Changes to a nanobody against a CASTOR ACT domain-containing protein

The target, a CASTOR ACT domain-containing protein from Bacillota (possibly one domain of it): MHLQLFDKRTYSIMKFPAHTEVPTLFHTINDFKSITYTADECSIIVPSATLPAEQAISVDDDWFIIQIIGELDFSLVGILTQLANPLAENQISIFALSTYNTDYLLIKNKDKDKAIRVLREHGHTFQ

The starting binder, a 119-residue nanobody: ELQLVESGGGLVQAGGSLTVSCAASGDTFSNYRMGWSRQAPGKERELVAEISTGGGTYYADTVKGRFTISRDNAKNTLYLQMNSLKPEDTAMYYCAALPDGSGNSPHHWGQGTQVTVSG

Here is the predicted structure of the unmutated complex.
């Protein structure tokens, strides 16, 4: 896969109560952001310190984002697993997110250098 | 559970400066997102500032440009430097800890330190 670091920022994964209204400040974020509602939670991903965590149930800071470069065809199979499997074999935890265009992989910043090395050793390139 | 003790509050003239501190113990301080909240008499507690585990900062609009949050993980201490103080900043200031998803501890506060701005 042709990969890139999405940017130089770190990201926070935040858990809010399921019926939390979308924070007004969330709309001012102009780059990578995600909000997902289920019956059990409101899960938010934003650059660290762009959204306050005071009202959150929990927050997990200090993630970075790897992006698969380009737009993926929905008929493709095993795309995410090609990245996730070597990382799992090396004890690197991930948080995966798929959009219409492509997949994103969040990795703790403490594992950044190891994750990049492992992915390169398995035939992936970083731009 | 992370234990939090605030200090450094006091009486200060409007336009002055003050630093409040929060000593943390009983858990790994560097794993916590930290913050400062304040409560004036008859008002709801409001967020003042937050600092992520990686050092990224957030400020309420009412204090942006005047207050600076910082942390020293080696000393297990959180700081709030308050400059250009106004009478409206008079409040009890609380150190806040938001545990990561692996802990069972709720979002919690210390007992607070009083800041009074006169003039």

The site centred on the target's loop from Ser48 to Ala56 and the strand residues from Ile57 to Asp62, with Thr10, Ser12 and helical Leu25 nearby. Numbering is sequential along each chain, not by an antibody scheme. All structures and shifts in binding were computed, and none was measured.

The first candidate carried G54Q, and its predicted hold on the target loosened greatly. The binder's Gly54, in CDR2, had made no steady target contact, and with glutamine the complex could not be modelled confidently. Contacts did not explain this, though the loop may need glycine's small size or backbone freedom. The starting design remained the running best.

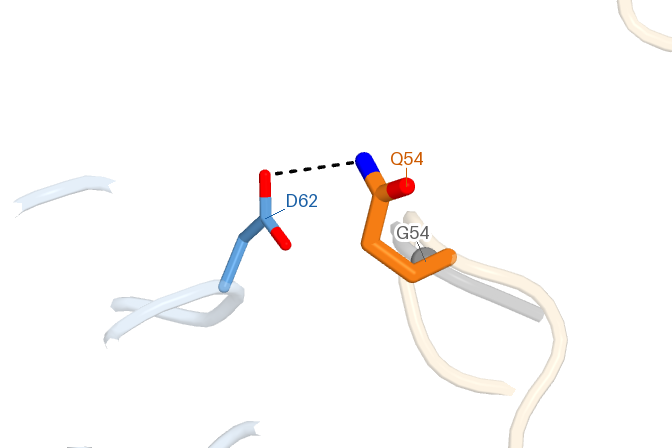
G54Q beside target Asp62, with the old side chain gray, the new one orange and target residues blue. Here and below, any dashes link polar atoms that lie close in one sampled model; the description keeps to bonds found in a majority of the models.

The S52G and G54V variant lost predicted affinity. In CDR2, Ser52 had rested against target Asp61, and glycine removed that side chain, while valine put a branched group at position 54. No reliable pose emerged, and either change could have been responsible.

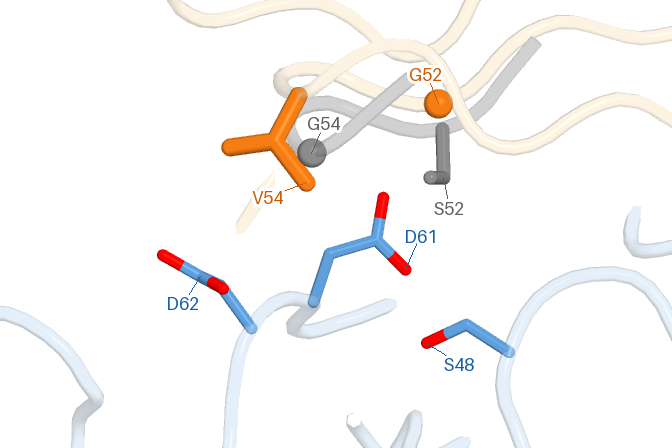
S52G and G54V with target Ser48, Asp61 and Asp62.

In a word, the prediction for Y58N with P99S was worse, and by a wide margin. Tyr58 of CDR2 had lain against target Leu25 and Pro52, while Pro99 of CDR3 only grazed target Ser58 and Val59. The candidate's placement was uncertain. Losing an aromatic ring from a nonpolar patch was a plausible cost, but inseparable from the proline change.

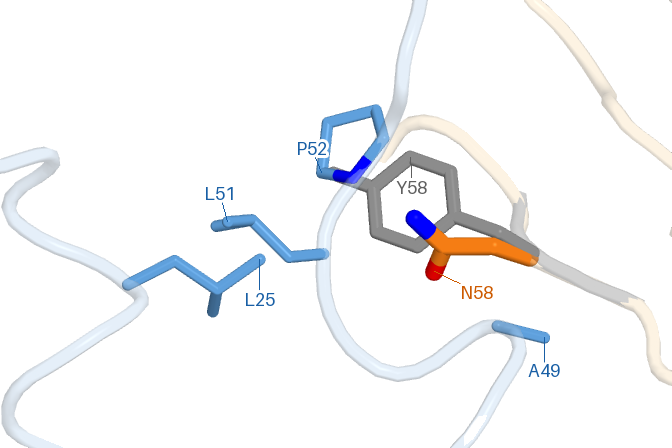
Y58N with target Leu25, Ala49, Leu51 and Pro52.

With T53S and Y58R, the modelled hold weakened sharply. Thr53 of CDR2 had sat against target Asp61 and hydrogen-bonded to it through its own backbone. Serine could in principle keep that bond, whereas arginine brought charge to the nonpolar patch. I suspected the arginine, but had no trustworthy pose to check.

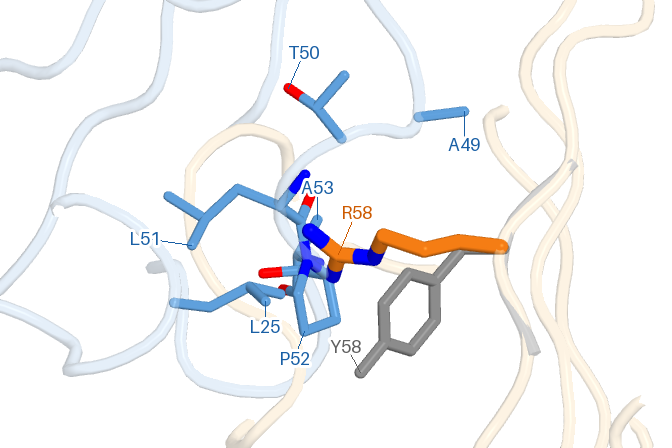
Y58R with target Leu25 and Ala49 through Ala53.

The S52N and Y58R variant lost much of its predicted affinity and had no dependable pose. It put a larger amide beside target Asp61 and again removed the ring covering target Leu25 and Pro52. Every replacement of the binder's Tyr58 had come with another change, so its importance remained an inference.

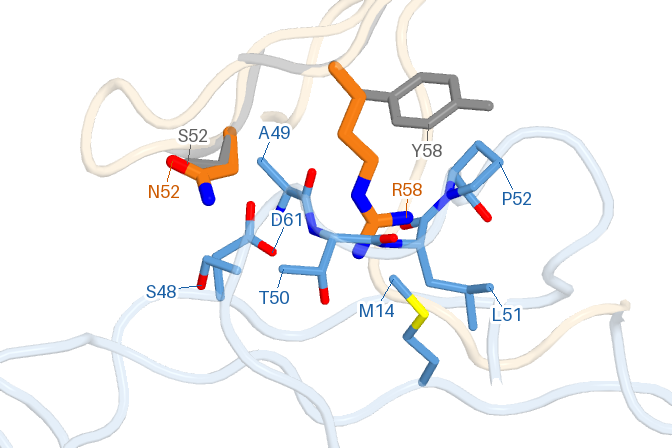
S52N and Y58R with target Met14, Ser48 through Pro52, and Asp61.

My one-word summary of the prediction for P99G was better. Glycine itself only brushed target Val59, but elsewhere in CDR3, His107 gained a hydrogen bond to the backbone of target Ala56, while Leu98 lost contact with target Ala53. Removing proline's ring probably let the loop settle differently along the target. This candidate became the running best.

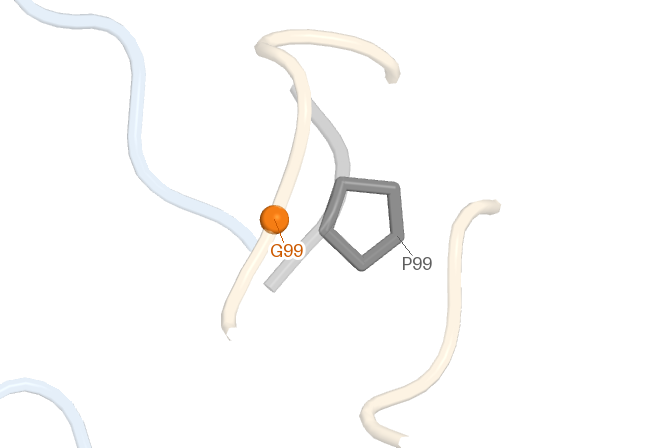
P99G, with no target residue close enough to be drawn.

With D100R and G101R in CDR3, the predicted hold tightened. Asp100 had grazed target Val59, and Arg100 lightly touched target Ser58, Val59 and Asp60. The backbone hydrogen bond from position 101 moved from target Val59 to Asp60. The binder's Gly99 now bonded backbone to backbone with Val59, and its Leu98 regained target Ala53. Added positive charge may have suited this acidic strand, although no new salt bridge appeared and neither change could be credited alone. Both were carried forward.

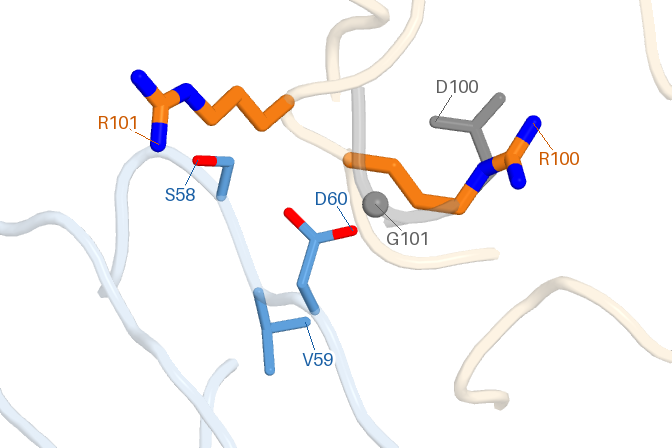
D100R and G101R with target Ser58, Val59 and Asp60.

The S105A variant suffered a large loss of predicted affinity. Neither serine nor alanine at this CDR3 position made lasting contact with the target, so the interface offered no explanation. The hydroxyl may have helped shape the loop.

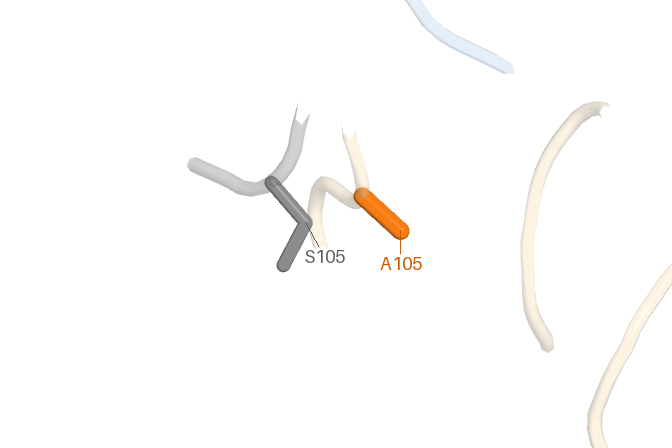
S105A, with no target residue near enough to show.

The computed verdict on S52R with R100F was far worse. The small Ser52 against target Asp61 became a long cation, and Arg100, near target Asp60, became an uncharged ring. No convincing pose was found. Crowding at position 52 may have outweighed any charge attraction, though the phenylalanine could also have contributed.

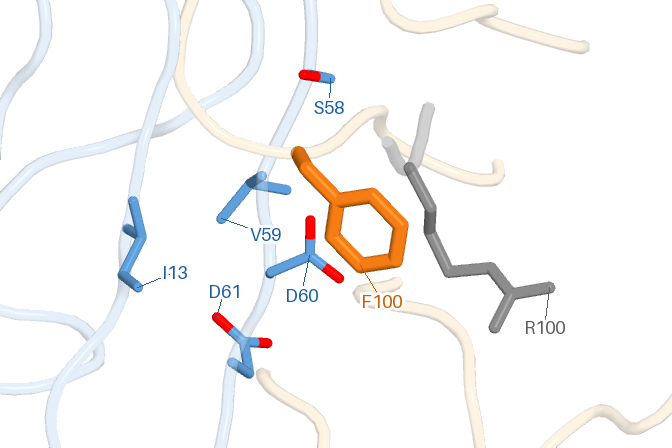
R100F with target Ile13 and Ser58 through Asp61.

With S52Y alone, the predicted hold slackened greatly, and the binder could not be placed with confidence. This isolated position 52 and suggested that the space beside target Asp61 accommodated a serine but not a bulky ring.

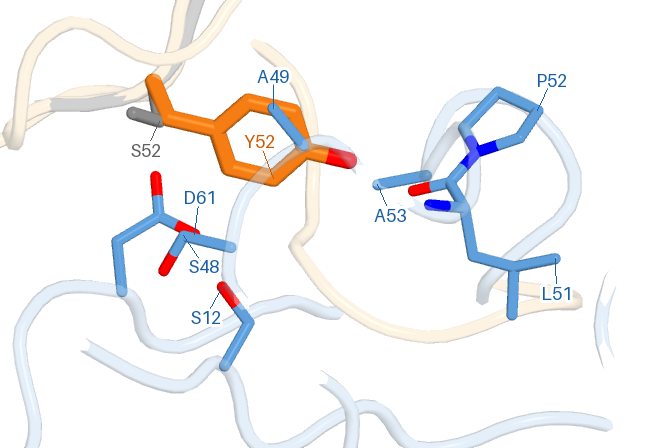
S52Y with nearby target residues including Ser12, Ser48, Pro52 and Asp61.

The H107M variant was predicted to lose a great deal of affinity. His107 had leaned on target Glu54 and hydrogen-bonded to the target backbone at Glu54 and Ala56. Methionine lacks the ring nitrogens for such bonds, which may be why no reliable complex emerged.

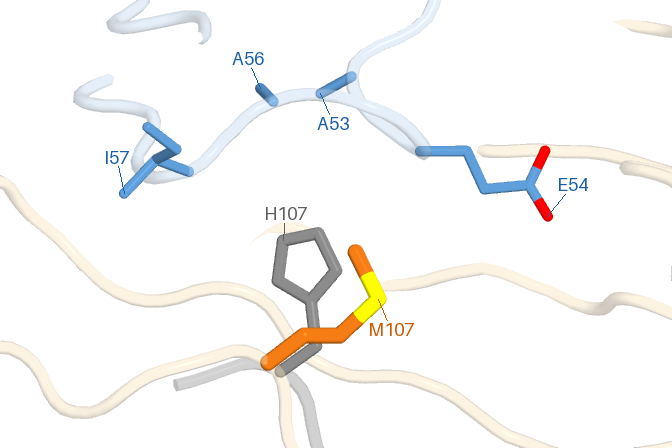
H107M with target Ala53, Glu54, Ala56 and Ile57.

Summed up briefly, E50I with S52R was much worse in the prediction. Glu50 of CDR2 had fitted against target Pro52 and Ala53 and hydrogen-bonded to the target backbone at Ala53 and Glu54. An isoleucine side chain cannot accept those bonds, and arginine again added bulk beside target Asp61. The pose was uncertain, and the blame could not be divided.

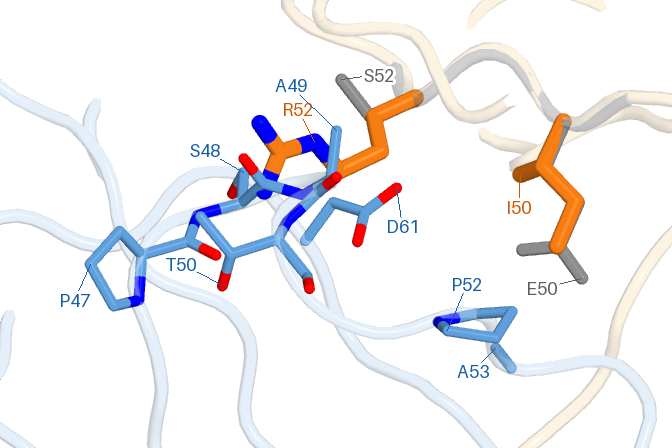
E50I and S52R with target residues including Ser48, Pro52, Ala53 and Asp61.

With R33W, the expected hold loosened severely. Arg33 of CDR1 had formed a salt bridge with target Asp61, hydrogen-bonded to target Ser12 and the Leu51 backbone, and lain against target Ala53, Val59 and Asp61. Tryptophan offered surface but neither the charge nor the flexible reach, and gave no dependable pose.

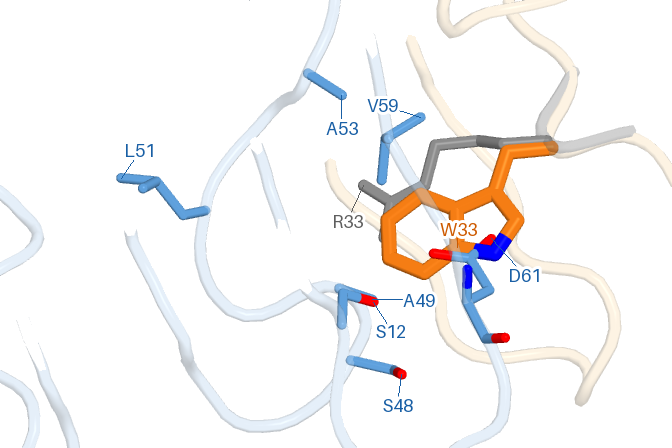
R33W with target residues including Ser12, Leu51, Val59 and Asp61.

The G99V variant lost predicted affinity heavily. Valine kept glycine's backbone hydrogen bond to target Val59, so the contacts did not account for the loss. Since glycine had also outperformed proline here, I inferred that CDR3 needed flexibility or minimal bulk at this point.

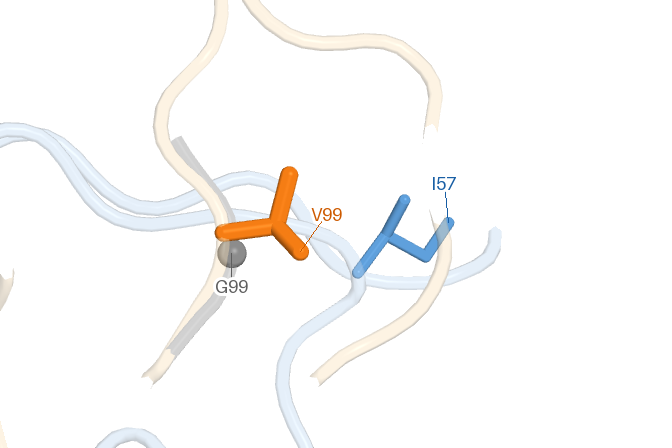
G99V with target Ile57.

For H107V, the short version of the prediction was far worse, with no secure placement of the binder. Like methionine, valine had no side-chain group to replace histidine's bonds to the target backbone at Glu54 and Ala56. Nonpolar contact alone seemed insufficient here.

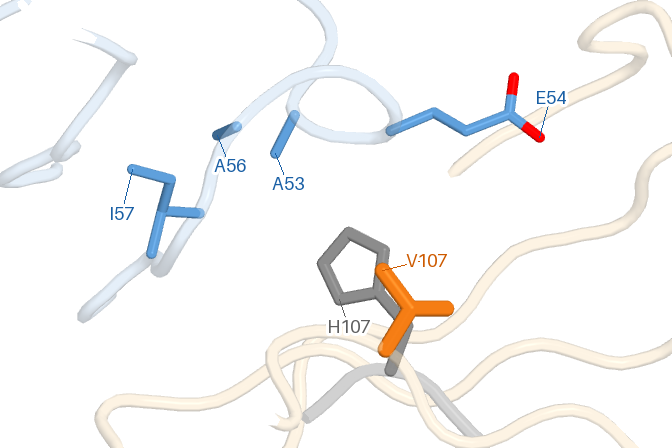
H107V with target Ala53, Glu54, Ala56 and Ile57.

With R33N, the computed hold became much weaker and the pose uncertain. Asparagine can hydrogen-bond, but it is short and neutral. Together with the tryptophan result, this suggested that linking target Ser12 and Asp61 took arginine's length and charge.

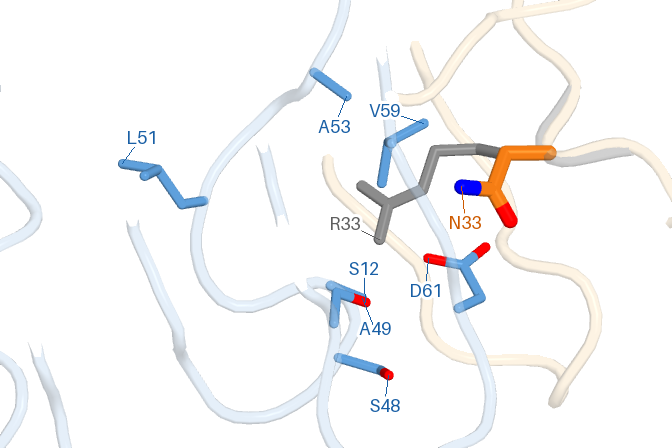
R33N with target residues including Ser12, Ala53, Val59 and Asp61.

The G56D variant gained predicted affinity. Gly56 of CDR2 had only skimmed target Ala49, whereas aspartate hydrogen-bonded to target Thr10 and nestled against target Ser48. A short carboxylate plausibly suited these hydroxyl-bearing loop residues. The change joined the running best.

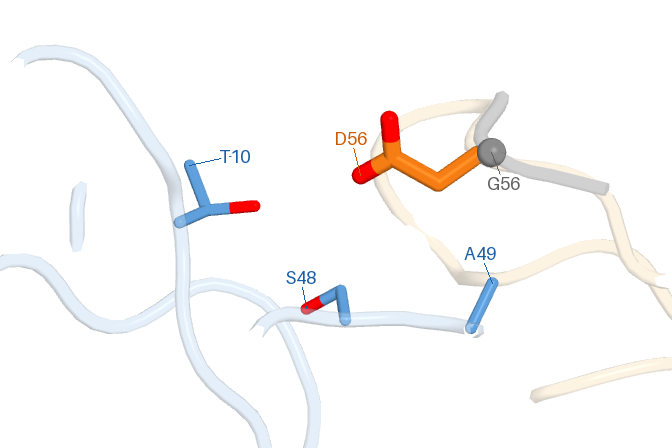
G56D with target Thr10, Ser48 and Ala49.

My word for G54H with D56H, as modelled, was worse, by a long way. The candidate gave up the aspartate bonded to target Thr10 and placed a ring where the binder's Gly54 had just reached target Asp62. No confident arrangement emerged. The result fitted the earlier losses at position 54, but either histidine could have caused it.

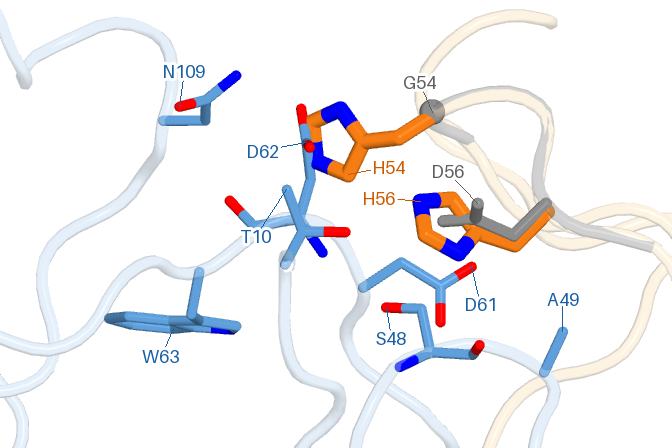
G54H and D56H with target residues including Thr10, Ser48, Asp61 and Asp62.

The best design overall carried G56D, P99G, D100R and G101R. It had a confidently modelled interface and was predicted to bind far better than the start.

Its sequence: ELQLVESGGGLVQAGGSLTVSCAASGDTFSNYRMGWSRQAPGKERELVAEISTGGDTYYADTVKGRFTISRDNAKNTLYLQMNSLKPEDTAMYYCAALGRRSGNSPHHWGQGTQVTVSG

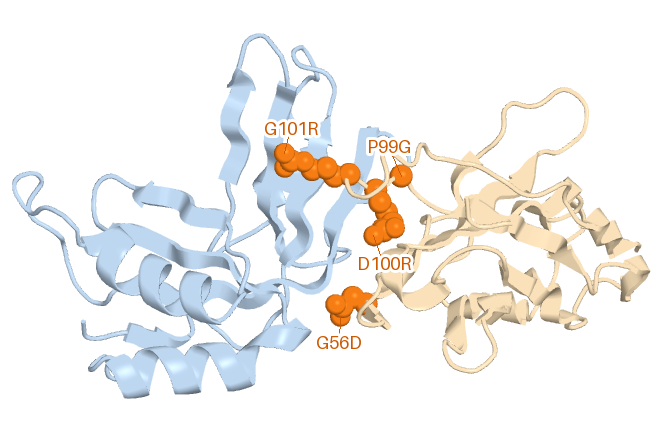
The whole final complex, with the target pale blue, the binder pale orange and side chains that differ from the start as orange spheres.

The predictions favored a binder that met target Asp61 with a long, positive Arg33, flanked by small, polar Ser52 and Thr53. They favored side chains able to hydrogen-bond to the target's loop backbone, as Glu50 and His107 did, and a short acceptor, Asp56, facing target Thr10. Nonpolar contact came from Tyr58 on target Leu25 and Pro52, framework Leu47 on target Pro52 and Glu54, and Leu98 on target Ala53, though neither leucine was varied. In CDR3 they favored Gly99 along target Val59 and, as a pair, Arg100 and Arg101.

They disfavored bulk at binder position 52, neutral replacements for Arg33, nonpolar ones for His107 and, less certainly, loss of Glu50 or the Tyr58 ring. They also favored keeping the binder's Gly54 and Ser105, which mattered despite having little or no contact with the target.